# An antibody Fv against a fungal DEK-C domain

The starting design is an antibody Fv that sits across a loop and the neighbouring helices of a DEK-C domain-containing protein from Agaricomycetidae. All structures and binding effects here are computed estimates, which only experiments could confirm.

Target: MPMPVGGGGFDVGGGGPSDAELEGAVQDVLRNADLNTVTKREVRRTLEERFGMDLMSRKATINAVIDMVLLSQ

Starting design: VH: EVKLEESGGGLVQPGGSMKLSCAASGFTLSKYRMNWVRQSPEKGLEWVAEITIPSLNNAIYYAESVKERFTILRDDSKSSVYLQMNSLRAEDTGIYYCSRGPRGLSGKTPPPFGVWGAGTTVTVSS VL: DIQMTQSPTSLSASVGETVTITCRTSENIDNSLTWYQQKQGKSPQVLVYNANNLADGVPSRFSGSGSGTQYSLKINSLQPEDFGTYYCQHDDQYPTTFGGGTKLEIK

Modelled complex:
Amino acid sequence: MPMPVGGGGFDVGGGGPSDAELEGAVQDVLRNADLNTVTKREVRRTLEERFGMDLMSRKATINAVIDMVLLSQ
Amino acid sequence: EVKLEESGGGLVQPGGSMKLSCAASGFTLSKYRMNWVRQSPEKGLEWVAEITIPSLNNAIYYAESVKERFTILRDDSKSSVYLQMNSLRAEDTGIYYCSRGPRGLSGKTPPPFGVWGAGTTVTVSS
Amino acid sequence: DIQMTQSPTSLSASVGETVTITCRTSENIDNSLTWYQQKQGKSPQVLVYNANNLADGVPSRFSGSGSGTQYSLKINSLQPEDFGTYYCQHDDQYPTTFGGGTKLEIK
């Protein structure tokens, strides 16, 4: 069971994170990342560690959120 | 000039061990993921392993076919990457290339797998 | 693992013709596709990356297109030096995988 970031928490045991939870997590990861060195697959791995579960079924959603965050920059 | 040069290949018996080296020049190795890719007539091009960069805690990934038998290593102070291969099998025979892996999300990144060495041949045969 | 299916497996064409090689993937790879040319006895060389970006020094007769699960490499006005084998590769997830190759022979 991964620990929540910053002392916050959420239950990932029964379902996966919502689209909104994924979006917030992607924003947090990208805010703190070196965009010259991190890849999409590494962002997805960081999210899997954060939520304590395999997120491959959500790859398309996560990639789309990454793209949206990068475009808003 | 950006260049990669593999060495250390040769003939080895099944069950044997071999260590490949990849010498890098013309770029700062510590900024790049580094990969081993092999090629054989039967399987074509097959990714073998990747070692990431110090800022990503040098995370390592292996193809399932080599997991627990091969170890990828980097030594940025010597501008080198290594592949330790143990418990070699006939199906490990091929040309082994090192290649400079992908970089990040910024539009300033060079092409993924854009630099390859000339390769070193590994033959696993009785 | 993402399967990469190239077609055709081999192809013969005359100088001056236009050829298209396709790469179909078992999952969406988000345009994380690279095309390589490999000449006999040499290592692969990047032609196109991120599906449609021409690598530096590659002639403009090469172009890439596609998205999702289907991608193509087009070679206009084929030249004798284009003989060789062509590969696609995705790097969208681990393991990164390659297509089986397309051998291009010039008539």

Numbering is sequential along each chain, and residues without a VH or VL label belong to the target. CDR-H3 runs along the Leu35–Thr39 loop, making backbone hydrogen bonds, while VH Leu105 packs against Val38, Thr39, Lys40 and Leu70. Salt bridges join VH Arg33 to Glu42, VH Glu50 to Arg41, VL Asp30 to Lys40, VL Glu27 to Lys59, and VL Asp92 to Arg44 and Lys59. Each variant is built on and compared with the best design so far, the baseline.

## The CDR3 loops and CDR-H2

The first variant combines VH Gly104→Glu, VL Asp92→Trp and VL Gln93→Phe, and ranks far worse. No reliable pose emerges. In the baseline, VH Gly104 hydrogen-bonds to the Asn36 backbone, and both VL residues make polar contacts with Lys59. Aromatic replacements would give up that pairing, but the changes cannot be judged separately.

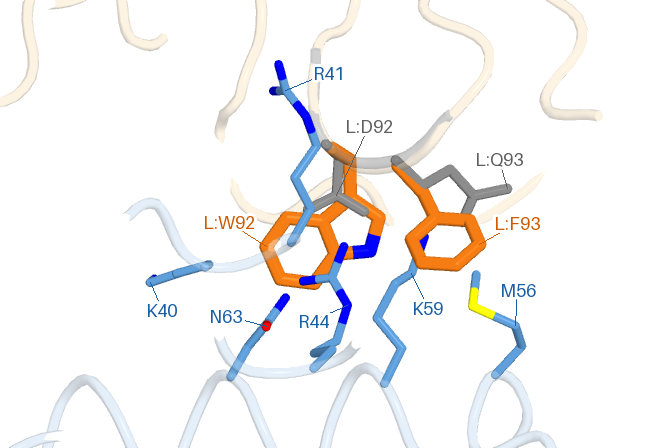
VL Asp92→Trp and Gln93→Phe are laid onto the baseline pose near Arg44, Met56 and Lys59, with old side chains gray, new ones orange and target residues blue. Dashes in these pictures mark polar contacts in a single prediction; the text goes by what most predictions agree on, which may be fewer bonds.

With VH Leu56→Tyr, Arg103→Ile and Thr109→Ser, predicted affinity is about the same, and the baseline stays. The tyrosine packs against Thr37, Val38 and Glu42 and hydrogen-bonds to the Val38 backbone, where leucine only grazed the surface. VH 103 remains peripheral and VH 109 out of steady contact, while VL Asn28 loses its hydrogen bond to Lys59. The added contact brings no net gain.

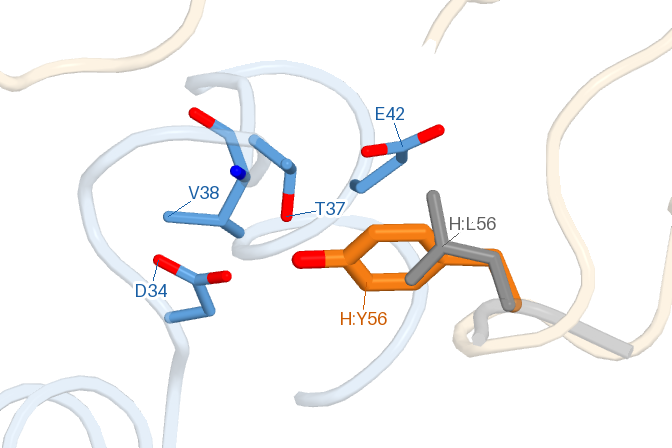
VH Leu56→Tyr is shown with Asp34, Thr37, Val38 and Glu42.

Together, VH Glu50→Leu, VH Ile53→Phe and VL Asn28→Arg send computed binding sharply down, leaving no dependable pose. Leucine cannot keep the Arg41 salt bridge, phenylalanine adds bulk against Thr37, and arginine brings positive charge toward Lys59. Any of these could contribute.

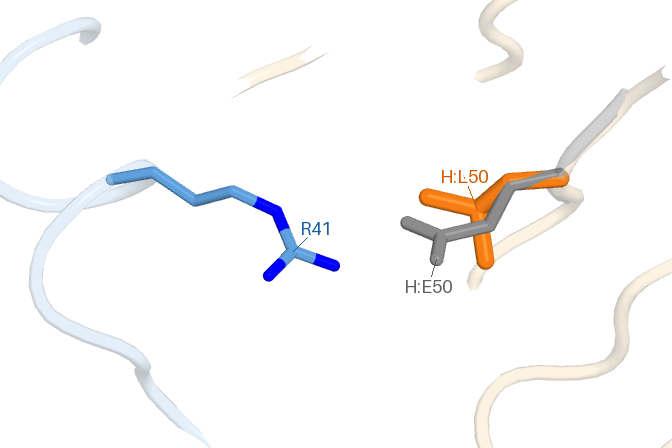
VH Glu50→Leu is laid onto the baseline pose beside Arg41.

VH Thr109→Asn ranks better and becomes the baseline. Neither side chain touches the target steadily. A close approach of like charges between VH Glu50 and Glu42 disappears, but the contacts offer no direct explanation for the gain.

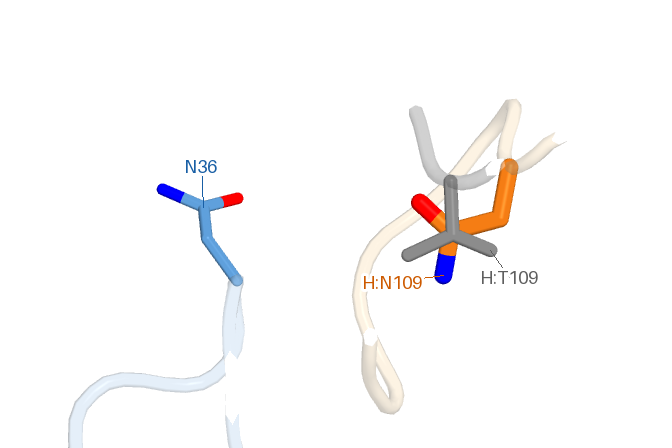
VH Thr109→Asn is shown with Asn36.

Predicted affinity is lower with VH Leu56→Lys, even though lysine forms a salt bridge with Glu42, which leucine hardly reached. VH Arg33 already pairs with that glutamate, so a second cation may not repay the cost of shedding water. Elsewhere, a hydrogen bond to Asn63 passes from VL Asp92 to VL Asp30.

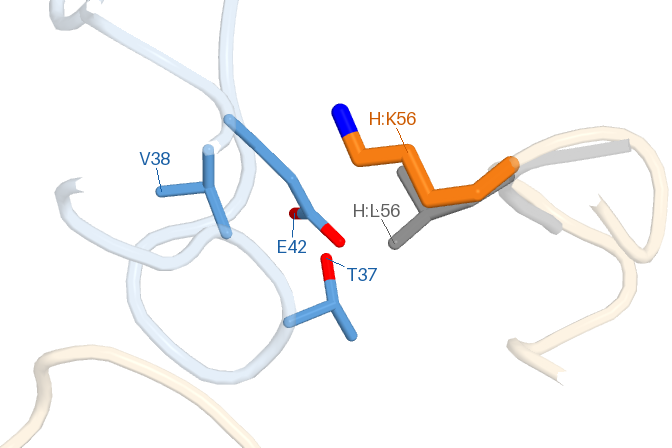
VH Leu56→Lys is shown with Thr37, Val38 and Glu42.

## Around Arg41 and Thr39

VL Tyr94→Leu outperforms the baseline in silico and is carried forward. Leucine keeps the packing against Arg41 without the tyrosine's hydrogen bond. VH Ser106 also loses contacts with Leu35 and Asn36, and VL Asn28 its bond to Lys59. Perhaps leucine fits better along the arginine's aliphatic stem, although the contacts alone do not explain the improvement.

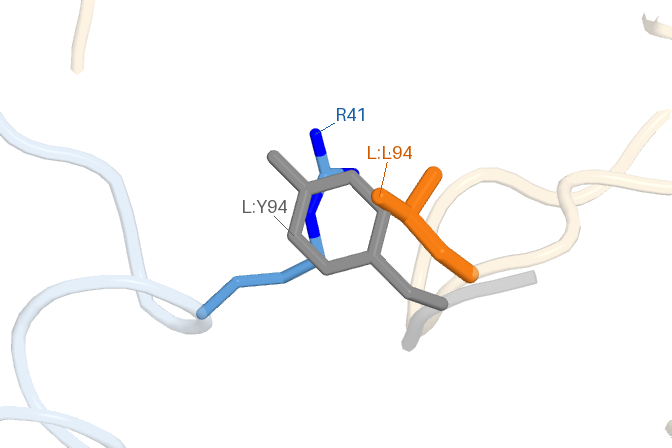
VL Tyr94→Leu is shown beside Arg41.

VH Pro102→Asp is predicted to be damaging. Both residues pack on Thr39, and VL Asp30 even gains a hydrogen bond to Asn63. Losing proline's restraint on the loop, or placing an unpaired charge at the interface, may be the cost.

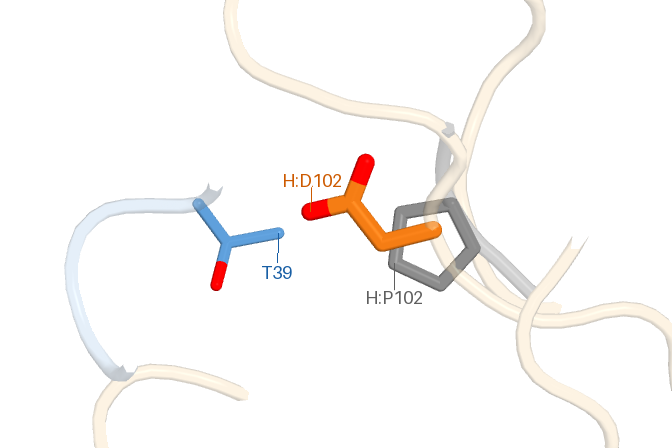
VH Pro102→Asp is shown against Thr39.

The variant with VH Leu56→Ile, VL Asp91→Asn and VL Leu94→Ile ranks worse. The isoleucines preserve packing on Glu42 and Arg41, respectively. VL Asp91, however, makes a salt bridge and a backbone hydrogen bond to Arg41 in this baseline, and asparagine scarcely touches it. That loss is the likeliest cause, though it is not tested alone.

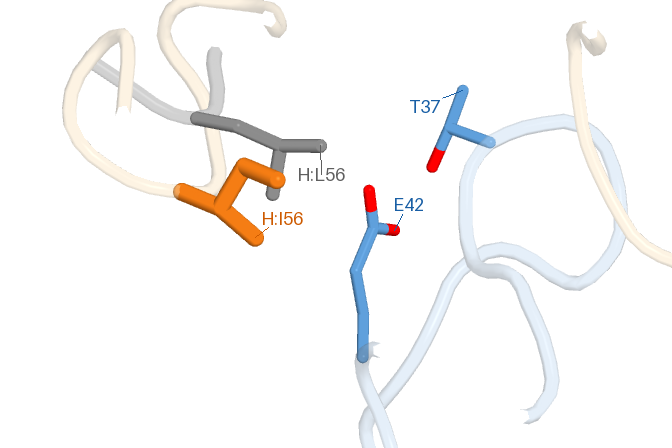
VH Leu56→Ile is shown with Thr37 and Glu42.

Combining VH Gly104→Ala, VL Asp92→Phe and VL Leu94→Tyr makes predicted affinity much lower, and the pose becomes uncertain. The variant removes the acid that pairs with Arg44 and Lys59, reverses the favorable leucine change, and adds a methyl group where glycine skims the target loop. Their individual shares are unknown.

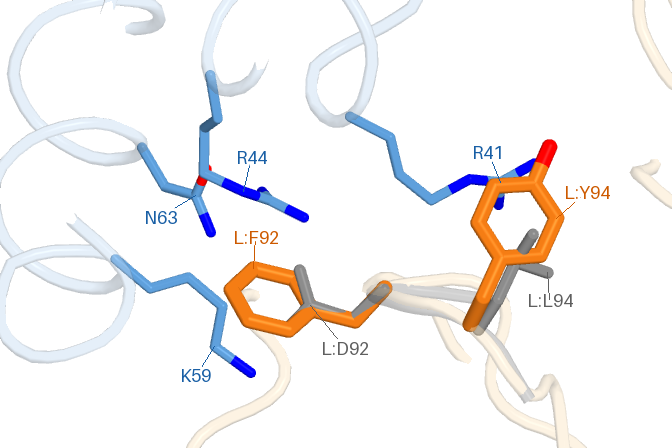
VL Asp92→Phe and Leu94→Tyr are laid onto the baseline pose near Arg41, Arg44, Lys59 and Asn63.

## Leu35 and the Lys59 face

VH Ser106→Leu is predicted to be tolerated, ranking about level, and is not kept. The backbone hydrogen bond to Leu35 survives, leucine adds packing there, and VH Leu105 reaches Ile66. This position seems to work mainly through its backbone.

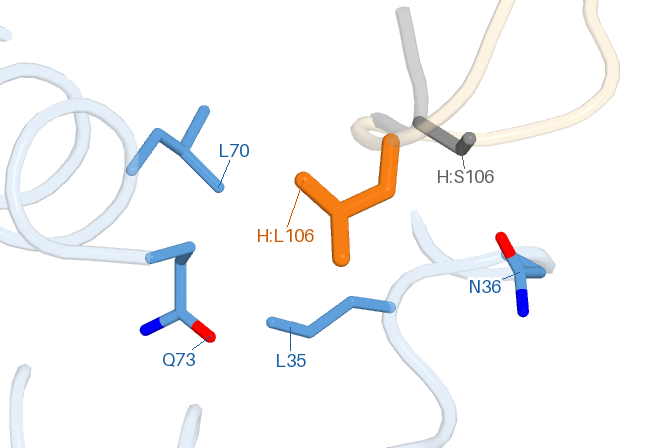
VH Ser106→Leu is shown with Leu35, Asn36, Leu70 and Gln73.

On its own, VL Asp92→Trp underperforms badly in silico. Tryptophan keeps the backbone hydrogen bond to Arg44 and packs on Lys59 and Asn63, but the salt bridges to Arg44 and Lys59 and the hydrogen bond to Asn63 are gone. VL Asp30 also loses Lys40, and VL Gln93 loses Met56. Bulk appears a poor substitute for charge here, consistent with both earlier variants that put an aromatic ring at this position.

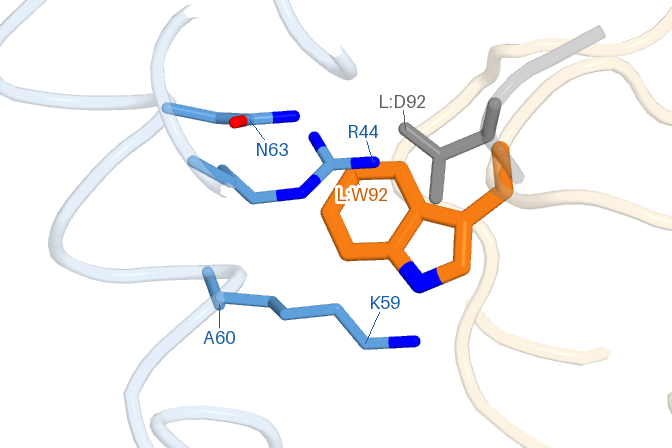
VL Asp92→Trp is shown with Arg44, Lys59, Ala60 and Asn63.

Computed binding falls steeply with VH Arg103→Leu, VL Asp30→Glu and VL Gln93→Arg. VH 103 stays marginal. The longer acid at VL 30 packs on Lys59 instead of pairing with Lys40, while arginine at VL 93 keeps Met56 but trades a hydrogen bond to Lys59 for a nearby like charge. VL Glu27 loses its salt bridge too, suggesting that the VL changes upset the charge pairing.

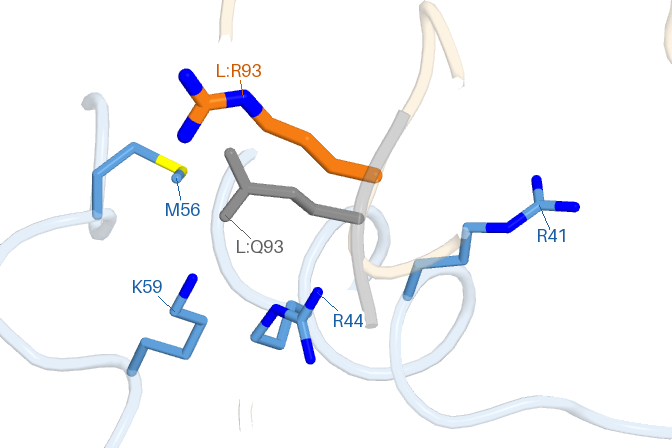
VL Gln93→Arg is shown with Arg41, Arg44, Met56 and Lys59.

## The VH side of Arg41 and Glu42

VH Arg33→Lys, Leu56→Thr and Arg103→Gly are together predicted to be advantageous, and all enter the baseline. Lysine keeps the Glu42 salt bridge and the hydrogen bond to the Thr37 backbone, without arginine's close approach to Arg41. Threonine packs on Thr37 as well as Glu42, and glycine remains peripheral. New hydrogen bonds link VH Ser55 to Thr37, and VH Gly104 and Ser106 to Asn36. Reduced repulsion and a closer loop fit are plausible, but no single change can be credited.

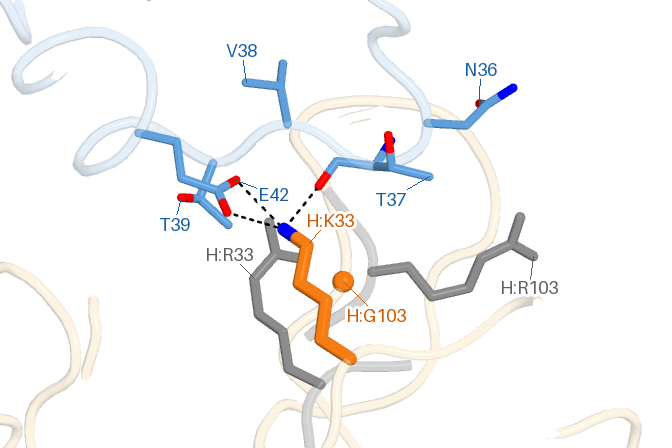
VH Arg33→Lys and Arg103→Gly are shown with Asn36, Thr37, Val38, Thr39 and Glu42.

VH Glu50→Asp ranks far worse and yields no trustworthy pose. The charge is unchanged, but the side chain is one methylene shorter, so the Arg41 salt bridge probably depends on glutamate's reach.

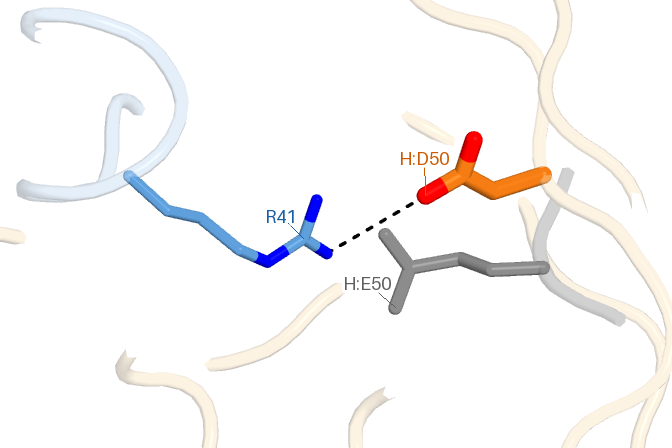
VH Glu50→Asp is shown with Arg41.

VH Glu50→Asp with VH Gly104→Gln and VL Leu94→Gln also gives much lower predicted affinity and no settled pose. The glutamines add bulk beside Asn36 and polarity against Arg41. Since the shortened acid is enough for a large loss, little can be concluded about either.

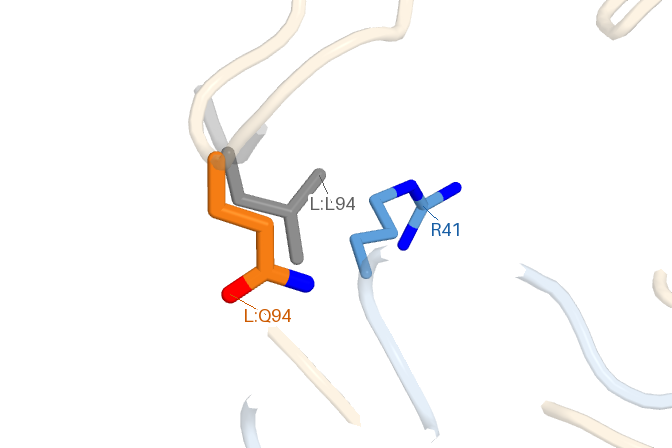
VL Leu94→Gln is laid onto the baseline pose beside Arg41.

## What this target wants

The best design carries VH Arg33→Lys, Leu56→Thr, Arg103→Gly and Thr109→Asn, plus VL Tyr94→Leu. It ranks far better than the start, and its interface is predicted with confidence.

Final design: VH: EVKLEESGGGLVQPGGSMKLSCAASGFTLSKYKMNWVRQSPEKGLEWVAEITIPSTNNAIYYAESVKERFTILRDDSKSSVYLQMNSLRAEDTGIYYCSRGPGGLSGKNPPPFGVWGAGTTVTVSS VL: DIQMTQSPTSLSASVGETVTITCRTSENIDNSLTWYQQKQGKSPQVLVYNANNLADGVPSRFSGSGSGTQYSLKINSLQPEDFGTYYCQHDDQLPTTFGGGTKLEIK

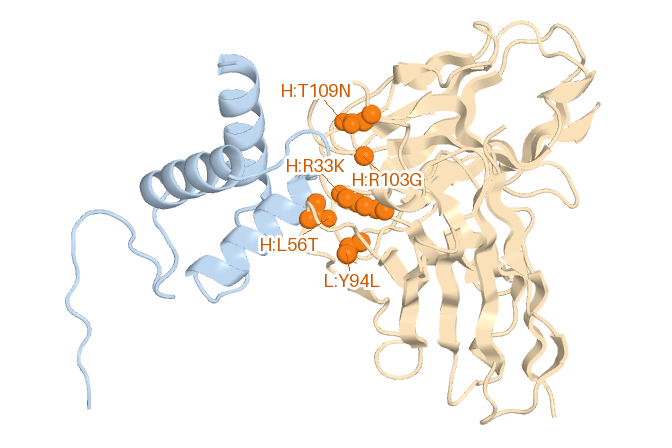
The final complex shows the target in pale blue and the binder in pale orange, with side chains that differ from the start as orange spheres.

The predictions favor precisely placed acids against the target's basic face. The clearest cases are glutamate at VH 50 for Arg41 and aspartate at VL 92 for Arg44 and Lys59. VL Glu27, Asp30 and Asp91 complete the pairing, and leucine is preferred to tyrosine at VL 94.

Along the target loop, the favored design keeps VH Pro102, backbone hydrogen bonds from VH 104–106, and the hydrophobic VH Leu105, which was never varied. Glycine is the cautious choice at VH 104, although its replacements were only tried in combination. VH Lys33 serves Glu42, with a small, neutral threonine nearby at VH 56.

The predictions argue against shortening or removing the key acids, adding lysine at VH 56 or aspartate at VH 102, and, less certainly, bringing positive charge near Lys59. Extra packing or another salt bridge does not by itself raise predicted affinity.